Researcher: The target is the retrovirus-related Pol polyprotein from transposon TNT 1-94, from Pentapetalae, possibly a single domain of it: MSSYKFDIDKFNGSNDFTLWKLKMKAVLVHQGCAAALEAADKLRITMTDDEKKAMLEKAHSLILLSLTDEVLREVSEETTAAGMWKMLEDKFP

The starting minibinder is: HELSEEEEEEERRRRSILAALILRKEGFAELRGEVDRARREQRGKWSRELMRGFEEFIDASSAEIERKIAELEAALAQ

Here is the predicted structure of the unmutated complex.
Amino acid sequence: MSSYKFDIDKFNGSNDFTLWKLKMKAVLVHQGCAAALEAADKLRITMTDDEKKAMLEKAHSLILLSLTDEVLREVSEETTAAGMWKMLEDKFP
Amino acid sequence: HELSEEEEEEERRRRSILAALILRKEGFAELRGEVDRARREQRGKWSRELMRGFEEFIDASSAEIERKIAELEAALAQ
Repeated sequence: MSSYKFDIDKFNGSNDFTLWKLKMKAVLVHQGCAAALEAADKLRITMTDDEKKAMLEKAHSLILLSLTDEVLREVSEETTAAGMWKMLEDKFP
Repeated sequence: HELSEEEEEEERRRRSILAALILRKEGFAELRGEVDRARREQRGKWSRELMRGFEEFIDASSAEIERKIAELEAALAQ
């Protein structure tokens, strides 16, 4: 049952950050990569190094694609999903 | 009852998939709590349609995960 389309407006720095975060978390959970937002030592599932890398890269890409170019430029130095997430939270209270 | 090398590998694959599904199930349970808290804290700011969409997404995703878990558990019990 593909009963739901969950639209995420890109975060532009002015729209509701709390709502955007909740929608983004929902996507990450659905895609199986919400753990990428946590510290690496919290990855409890037995994954190979390749599986961990793929999960982390997927999460980073999903977050990146949900930001406008202007916001992305502000956080683009972060190469990890956790880093981008923290930088967004620091910049947008 | 003897298991071939191929049957043992398939069982390991199924257990790995099962573990990943359980993790996703737990993720949706946590997300449901976050949505419930956010609804209470932002009351009136977000539409009922938006909040219903969250609930429907979580419910549908959780039901699909539970179905897949049940299928894998049945296969592993063979």

Modeller: All structures and binding effects here are computed predictions rather than laboratory measurements.

Researcher: Binder R24 hydrogen-bonds to the backbone of target H30 and rests against G32. What does R24Q do?

Modeller: Predicted affinity is higher, making this mutant the reference. Glutamine bonds to the backbone of both target V29 and H30, so a shorter, neutral amide probably suits this helix end better.

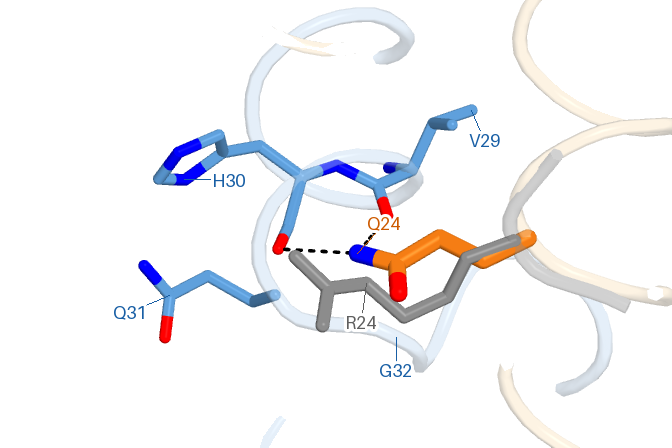
R24Q beside target V29, H30 and G32, with the old side chain gray, the new one orange and the target's residues blue. Dashes in these pictures mark polar contacts in a single prediction; the text follows the consensus of the predictions, so the two can differ.

Researcher: What about Q24W, F28L, F54M and F57H? Besides Q24's bonds, the phenylalanines cover target V29 and H30 (F28), F6, L19, L22 and K23 (F54), and Y4, F6, A26 and H30 (F57).

Modeller: Predicted affinity is far lower. No reliable binding pose emerges, perhaps because so much packing changes at once.

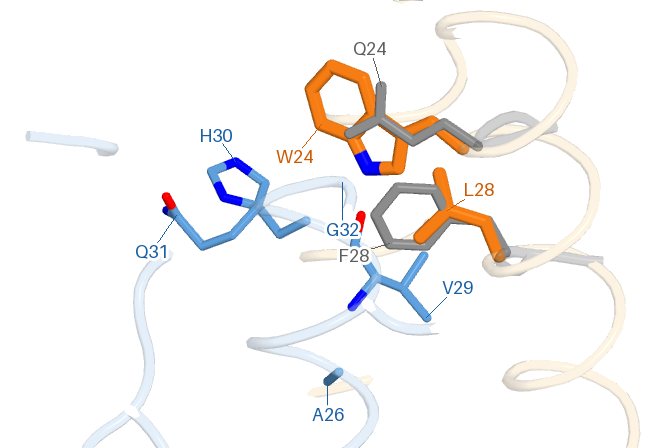
Q24W and F28L, laid onto the earlier design's pose, near target V29, H30 and G32.

Researcher: And F28I alone, replacing the ring against target V29 and H30?

Modeller: That lowers predicted affinity. Isoleucine keeps V29 but loses H30, suggesting that a flat ring spans the pair better than a branched chain.

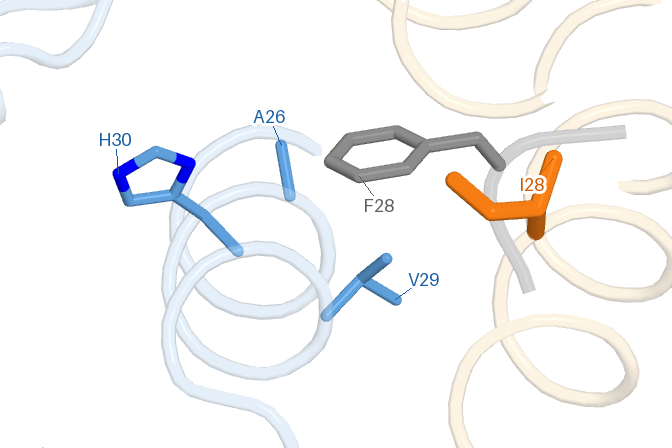
F28I with target A26, V29 and H30.

Researcher: Take L31I, E34F, F54W and F57Y. L31 lies against target K25 and A26, E34 pairs with K25, and the two phenylalanines cover the patch around target F6.

Modeller: This mutant has much lower predicted affinity. I31 adds target V29, and F34 trades the salt bridge for packing on T18, K21 and L22. W54 exchanges target L19 for A26, while Y57 loses A26 and H30. Larger rings may fit poorly, though no mutation is isolated.

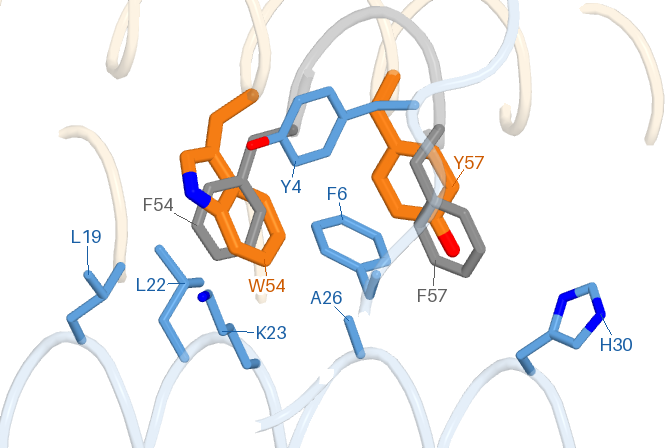
F54W and F57Y among target Y4, F6, L19, A26 and H30.

Researcher: How about E26D, F28I, E34Q and L50I? E26 and E34 form salt bridges with target R44 and K25, F28 meets V29 and H30, and L50 meets L19.

Modeller: Lower predicted affinity. D26 and I50 keep their partners, Q34 hydrogen-bonds to target K25, and I28 again misses H30. F28I is unfavorable alone, so the others' effects are unclear.

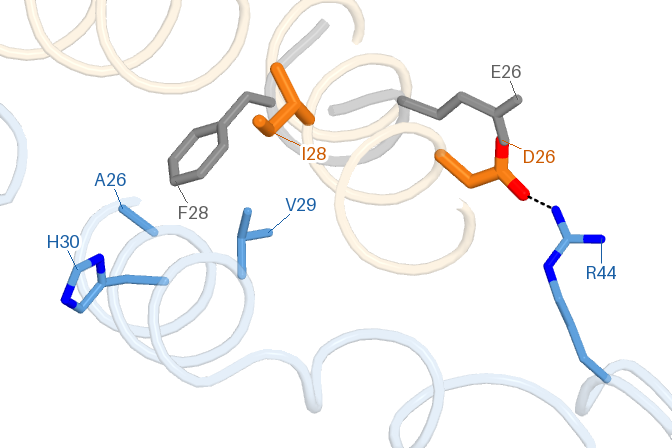
F28I and E26D with target V29, H30 and R44.

Researcher: Consider S16R, E34D, E56D and A60E. S16 grazes target T46, E34 pairs with K25, E56 brushes Y4, and A60 sits against Y4.

Modeller: Predicted affinity rises, and all four enter the reference. D34 keeps target K25, which binder E30 now also engages. E60 pairs with target K5, R16 brushes T46 and E51, and D56 has no lasting contact. Binder A19 also settles against target T46. Better charge pairing may explain the gain.

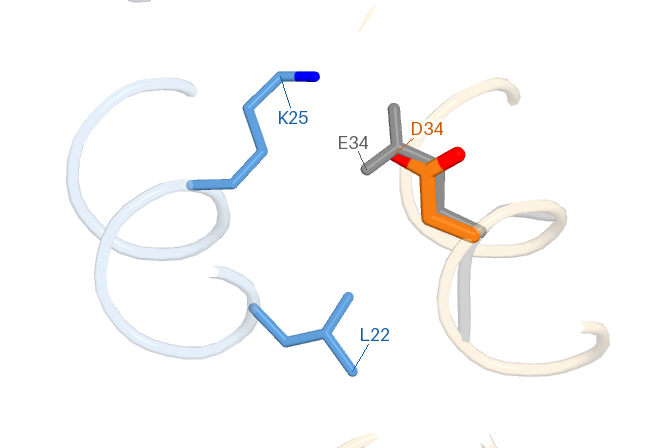
E34D beside target L22 and K25.

Researcher: What of L23V, F28H, A38E and S61A? F28 covers target V29 and H30, while L23, A38 and S61 only skim T46, L22 and H30, respectively.

Modeller: Predicted affinity falls sharply. V23 meets target R44, binder E38 grazes T18, and A61 loses contact. H28 keeps only target V29, and E60's salt bridge disappears. Losing H30 may contribute, as with F28I.

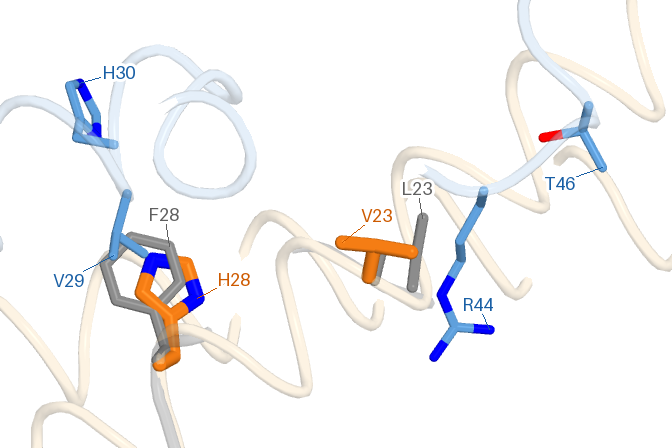
F28H and L23V with target V29, H30, R44 and T46.

Researcher: Next, E26W, K45R, F54D and E60D. E26 now has no stable partner, K45 and E60 pair with target D16 and K5, and F54 covers F6, L19, L22 and K23.

Modeller: The mutant is far lower in predicted affinity. W26, R45 and D60 hold no lasting contacts. D54 keeps target F6 and forms a salt bridge with K23, but leaves both leucines. A charge probably cannot replace a ring on this hydrophobic surface.

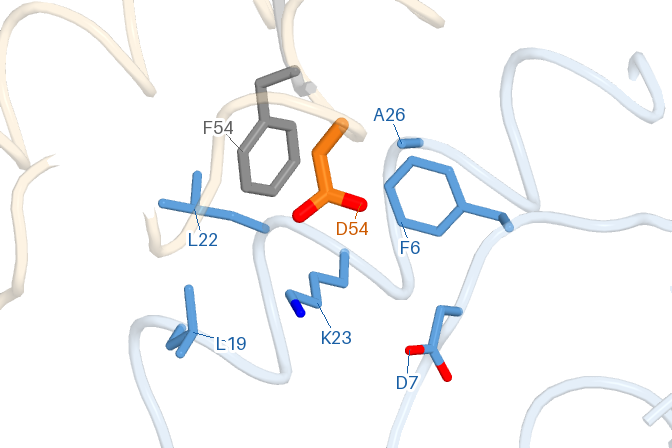
F54D facing target F6, L19, L22 and K23.

Researcher: And F28S, D34V, V35M and S61T? The old residues meet target V29 and H30, K25, L22, and, faintly, H30, in that order.

Modeller: Predicted affinity is much lower. T61 rests on target H30, but S28 only grazes V29, and V34 and M35 only graze L22. Both salt bridges to target K25 vanish, plausibly compounding the loss of the ring.

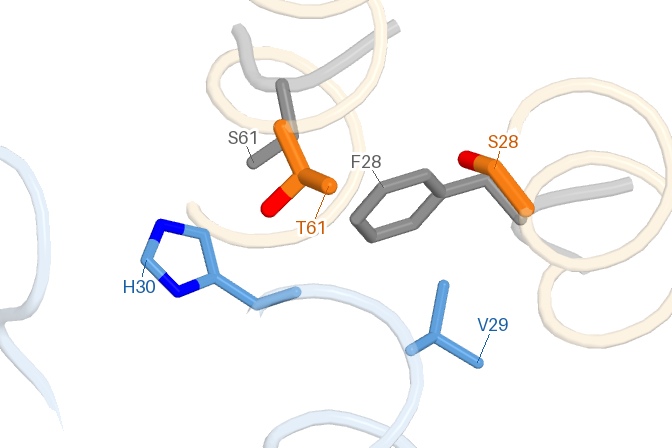
F28S and S61T beside target V29 and H30.

Researcher: What does E26F do, given that E26 has no stable partner in the reference?

Modeller: Predicted affinity is essentially unchanged, and the reference stays. Phenylalanine finds no partner either, so this position seems to contribute little.

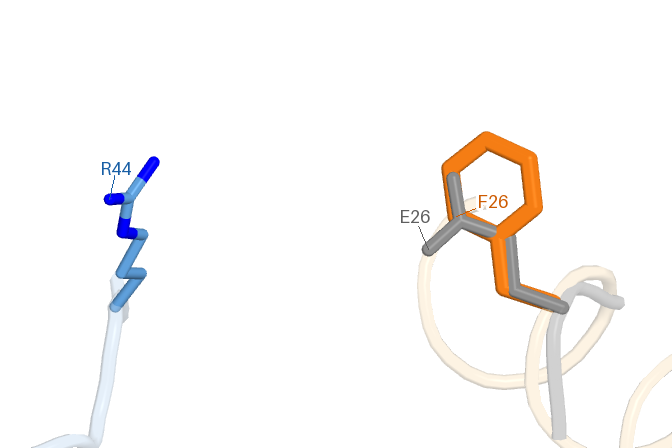
E26F near target R44.

Researcher: And L31M, where leucine lies against target K25 and A26?

Modeller: It brings a large drop in predicted affinity. Methionine keeps both and adds target V29, so the contacts don't explain this. Leucine's particular shape may matter.

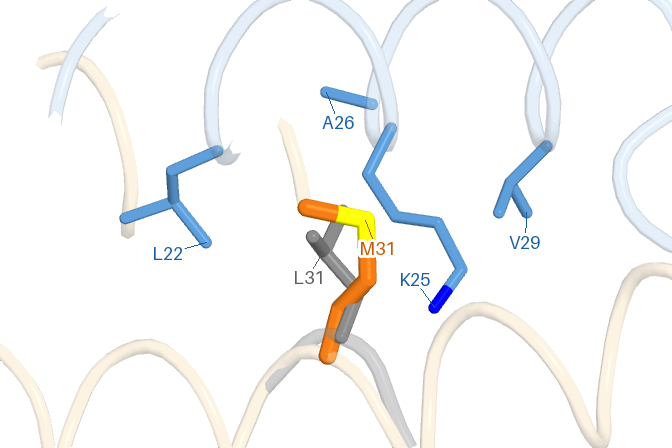
L31M with target K25, A26 and V29.

Researcher: Take F28N, L31I, W46F and L50Q. F28 and L31 sit as before. W46 hydrogen-bonds to target D16 and covers D16, T18, L19 and L22, while L50 meets L19.

Modeller: Predicted affinity is far below the reference's. N28 and Q50 make only glancing contact, and I31 adds target V29. F46 retains just L19 and has no donor for target D16. Thinner packing and the lost hydrogen bond probably both count.

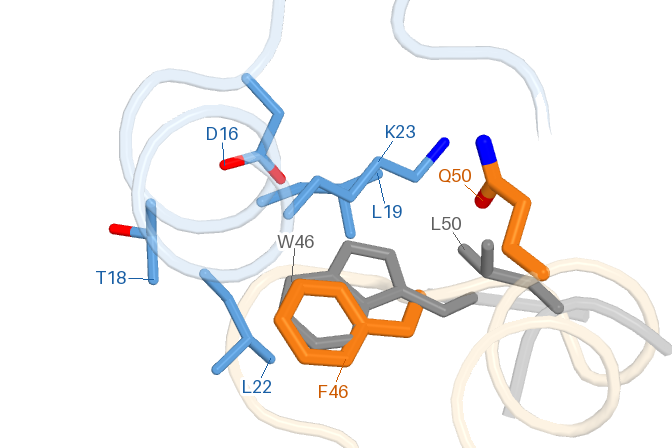
W46F and L50Q with target D16, T18, L19 and L22.

Researcher: What about reverting with R16S, Q24R, D34E and E60A? R16 skims target T46 and E51, Q24 bonds to the V29 and H30 backbone, and D34 and E60 pair with K25 and K5.

Modeller: Predicted affinity goes down. E34 keeps target K25, but S16 and A60 lose contact, and R24 misses the V29 bond. This is consistent with the earlier gains.

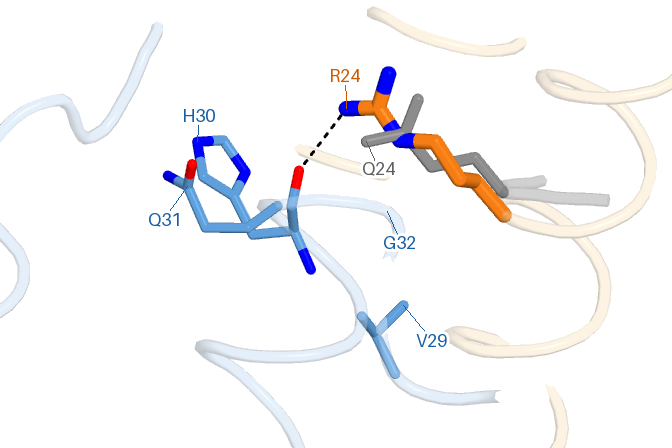
Q24R beside target V29, H30 and G32.

Researcher: How do R16L, E26L, G27R and K45G fare? R16 skims target T46 and E51, E26 is unpaired, G27 grazes V29, and K45 pairs with D16.

Modeller: They give lower predicted affinity. R27 reaches target V29, A34 and A35 and pairs with E38, while L16 grazes T46 and L26 stays free. Losing the salt bridges from binder K45 and E30 may outweigh those additions.

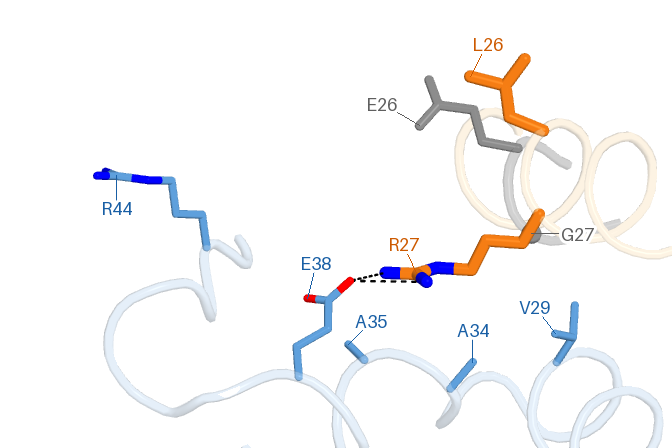
G27R and E26L with target V29, A34, A35, E38 and R44.

Researcher: And L50W, replacing the leucine against target L19?

Modeller: Predicted affinity is lower. Tryptophan adds target F6 and K23, but binder F54 loses L19 and F57 loses A26. The bulk seems to displace its neighbors.

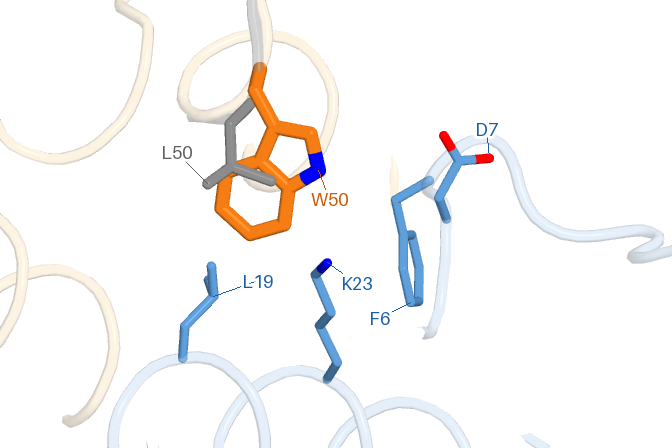
L50W among target F6, L19 and K23.

Researcher: Consider R15E, F28Y, D36N and W46Y. R15 and D36 lack stable partners, F28 covers target V29 and H30, and W46 bonds to D16 while covering T18, L19 and L22.

Modeller: With higher predicted affinity, this mutant becomes the reference. Y28 keeps target V29 and hydrogen-bonds to H30, while Y46 keeps L19 and the D16 bond. E15 and N36 stay free, and E60 loses its salt bridge. A ring with a hydroxyl plausibly suits both sites, but neither tyrosine is tested alone.

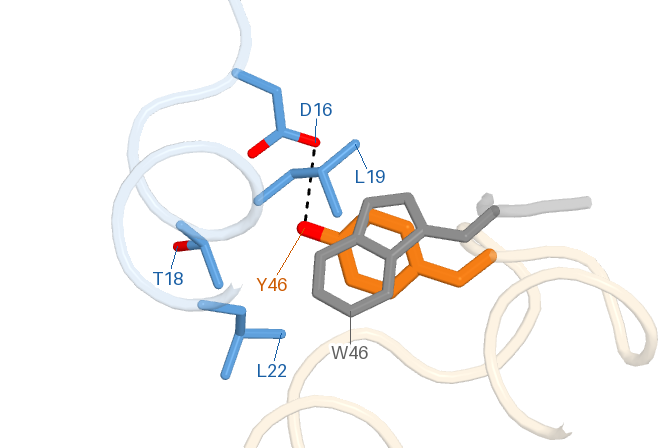
W46Y with target D16, T18, L19 and L22.

Researcher: What of D34Y, K45R, F57N and S61H? D34 and K45 pair with target K25 and D16, F57 spans Y4, F6, A26 and H30, and S61 brushes H30.

Modeller: Predicted affinity drops steeply. R45 and H61 keep their partners, but Y34 merely grazes target L22 and N57 retains only F6. The lost ring and lost salt bridges to target K25 are likely causes.

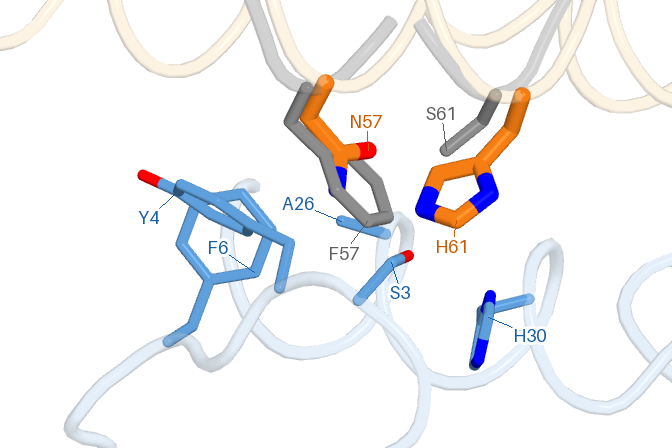
F57N and S61H with target Y4, F6, A26 and H30.

Researcher: And L23A, F54A, E60D and S61N? F54 covers target F6, L19, L22 and K23, while L23, E60 and S61 skim R44, S3 and H30, respectively.

Modeller: This yields lower predicted affinity. A23 meets target R44 and N61 hydrogen-bonds to H30, but A54 and D60 hold nothing steadily. The new contacts probably cannot make up for the missing ring.

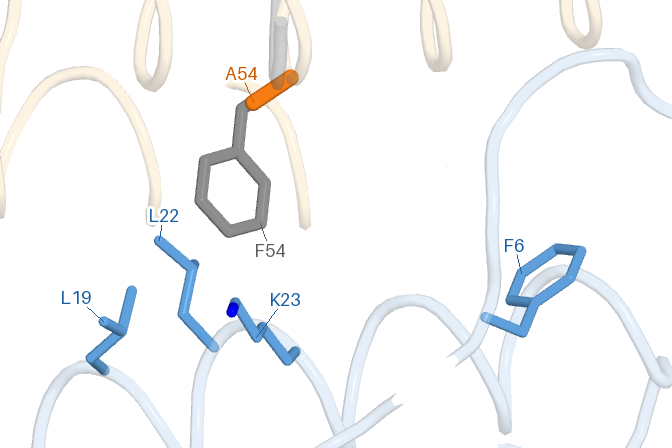
F54A facing target F6, L19, L22 and K23.

Researcher: Which design is best overall?

Modeller: The reference carrying R15E, S16R, R24Q, F28Y, E34D, D36N, W46Y, E56D and A60E, with predicted affinity far above the start: HELSEEEEEEERRRERILAALILQKEGYAELRGDVNRARREQRGKYSRELMRGFEDFIDESSAEIERKIAELEAALAQ

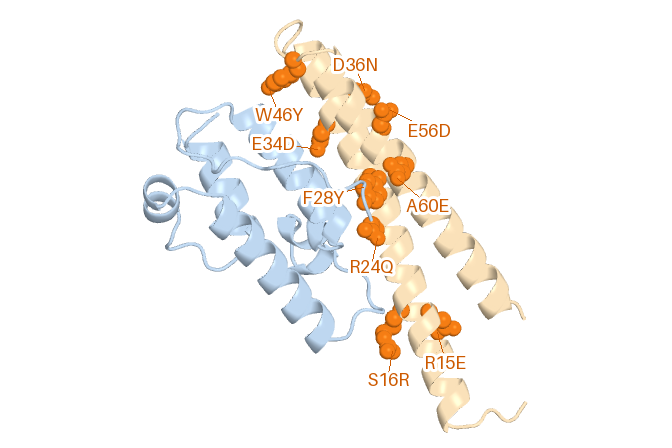
The final complex, with the target pale blue, the binder pale orange and side chains that differ from the start as orange spheres.

Researcher: What does this target want from a binder?

Modeller: The predictions favor a closely fitted hydrophobic core: binder F54 and F57 over the surface formed by target Y4, F6, L19, L22 and A26, with leucines at 31 and 50. They favor glutamine at 24 for the backbone of target V29 and H30, a ring at 28 that engages both residues, and an aromatic hydrogen-bond donor at 46 for target D16. Around these, binder E30 and D34 pair with target K25, K45 with D16, and R16 with E51, though most of this evidence comes from combined mutations.

The predictions disfavor methionine at 31, tryptophan at 50 and isoleucine at 28, as well as combinations that strip the core's rings or remove the acid at 34. Extra contacts alone do not ensure higher predicted affinity.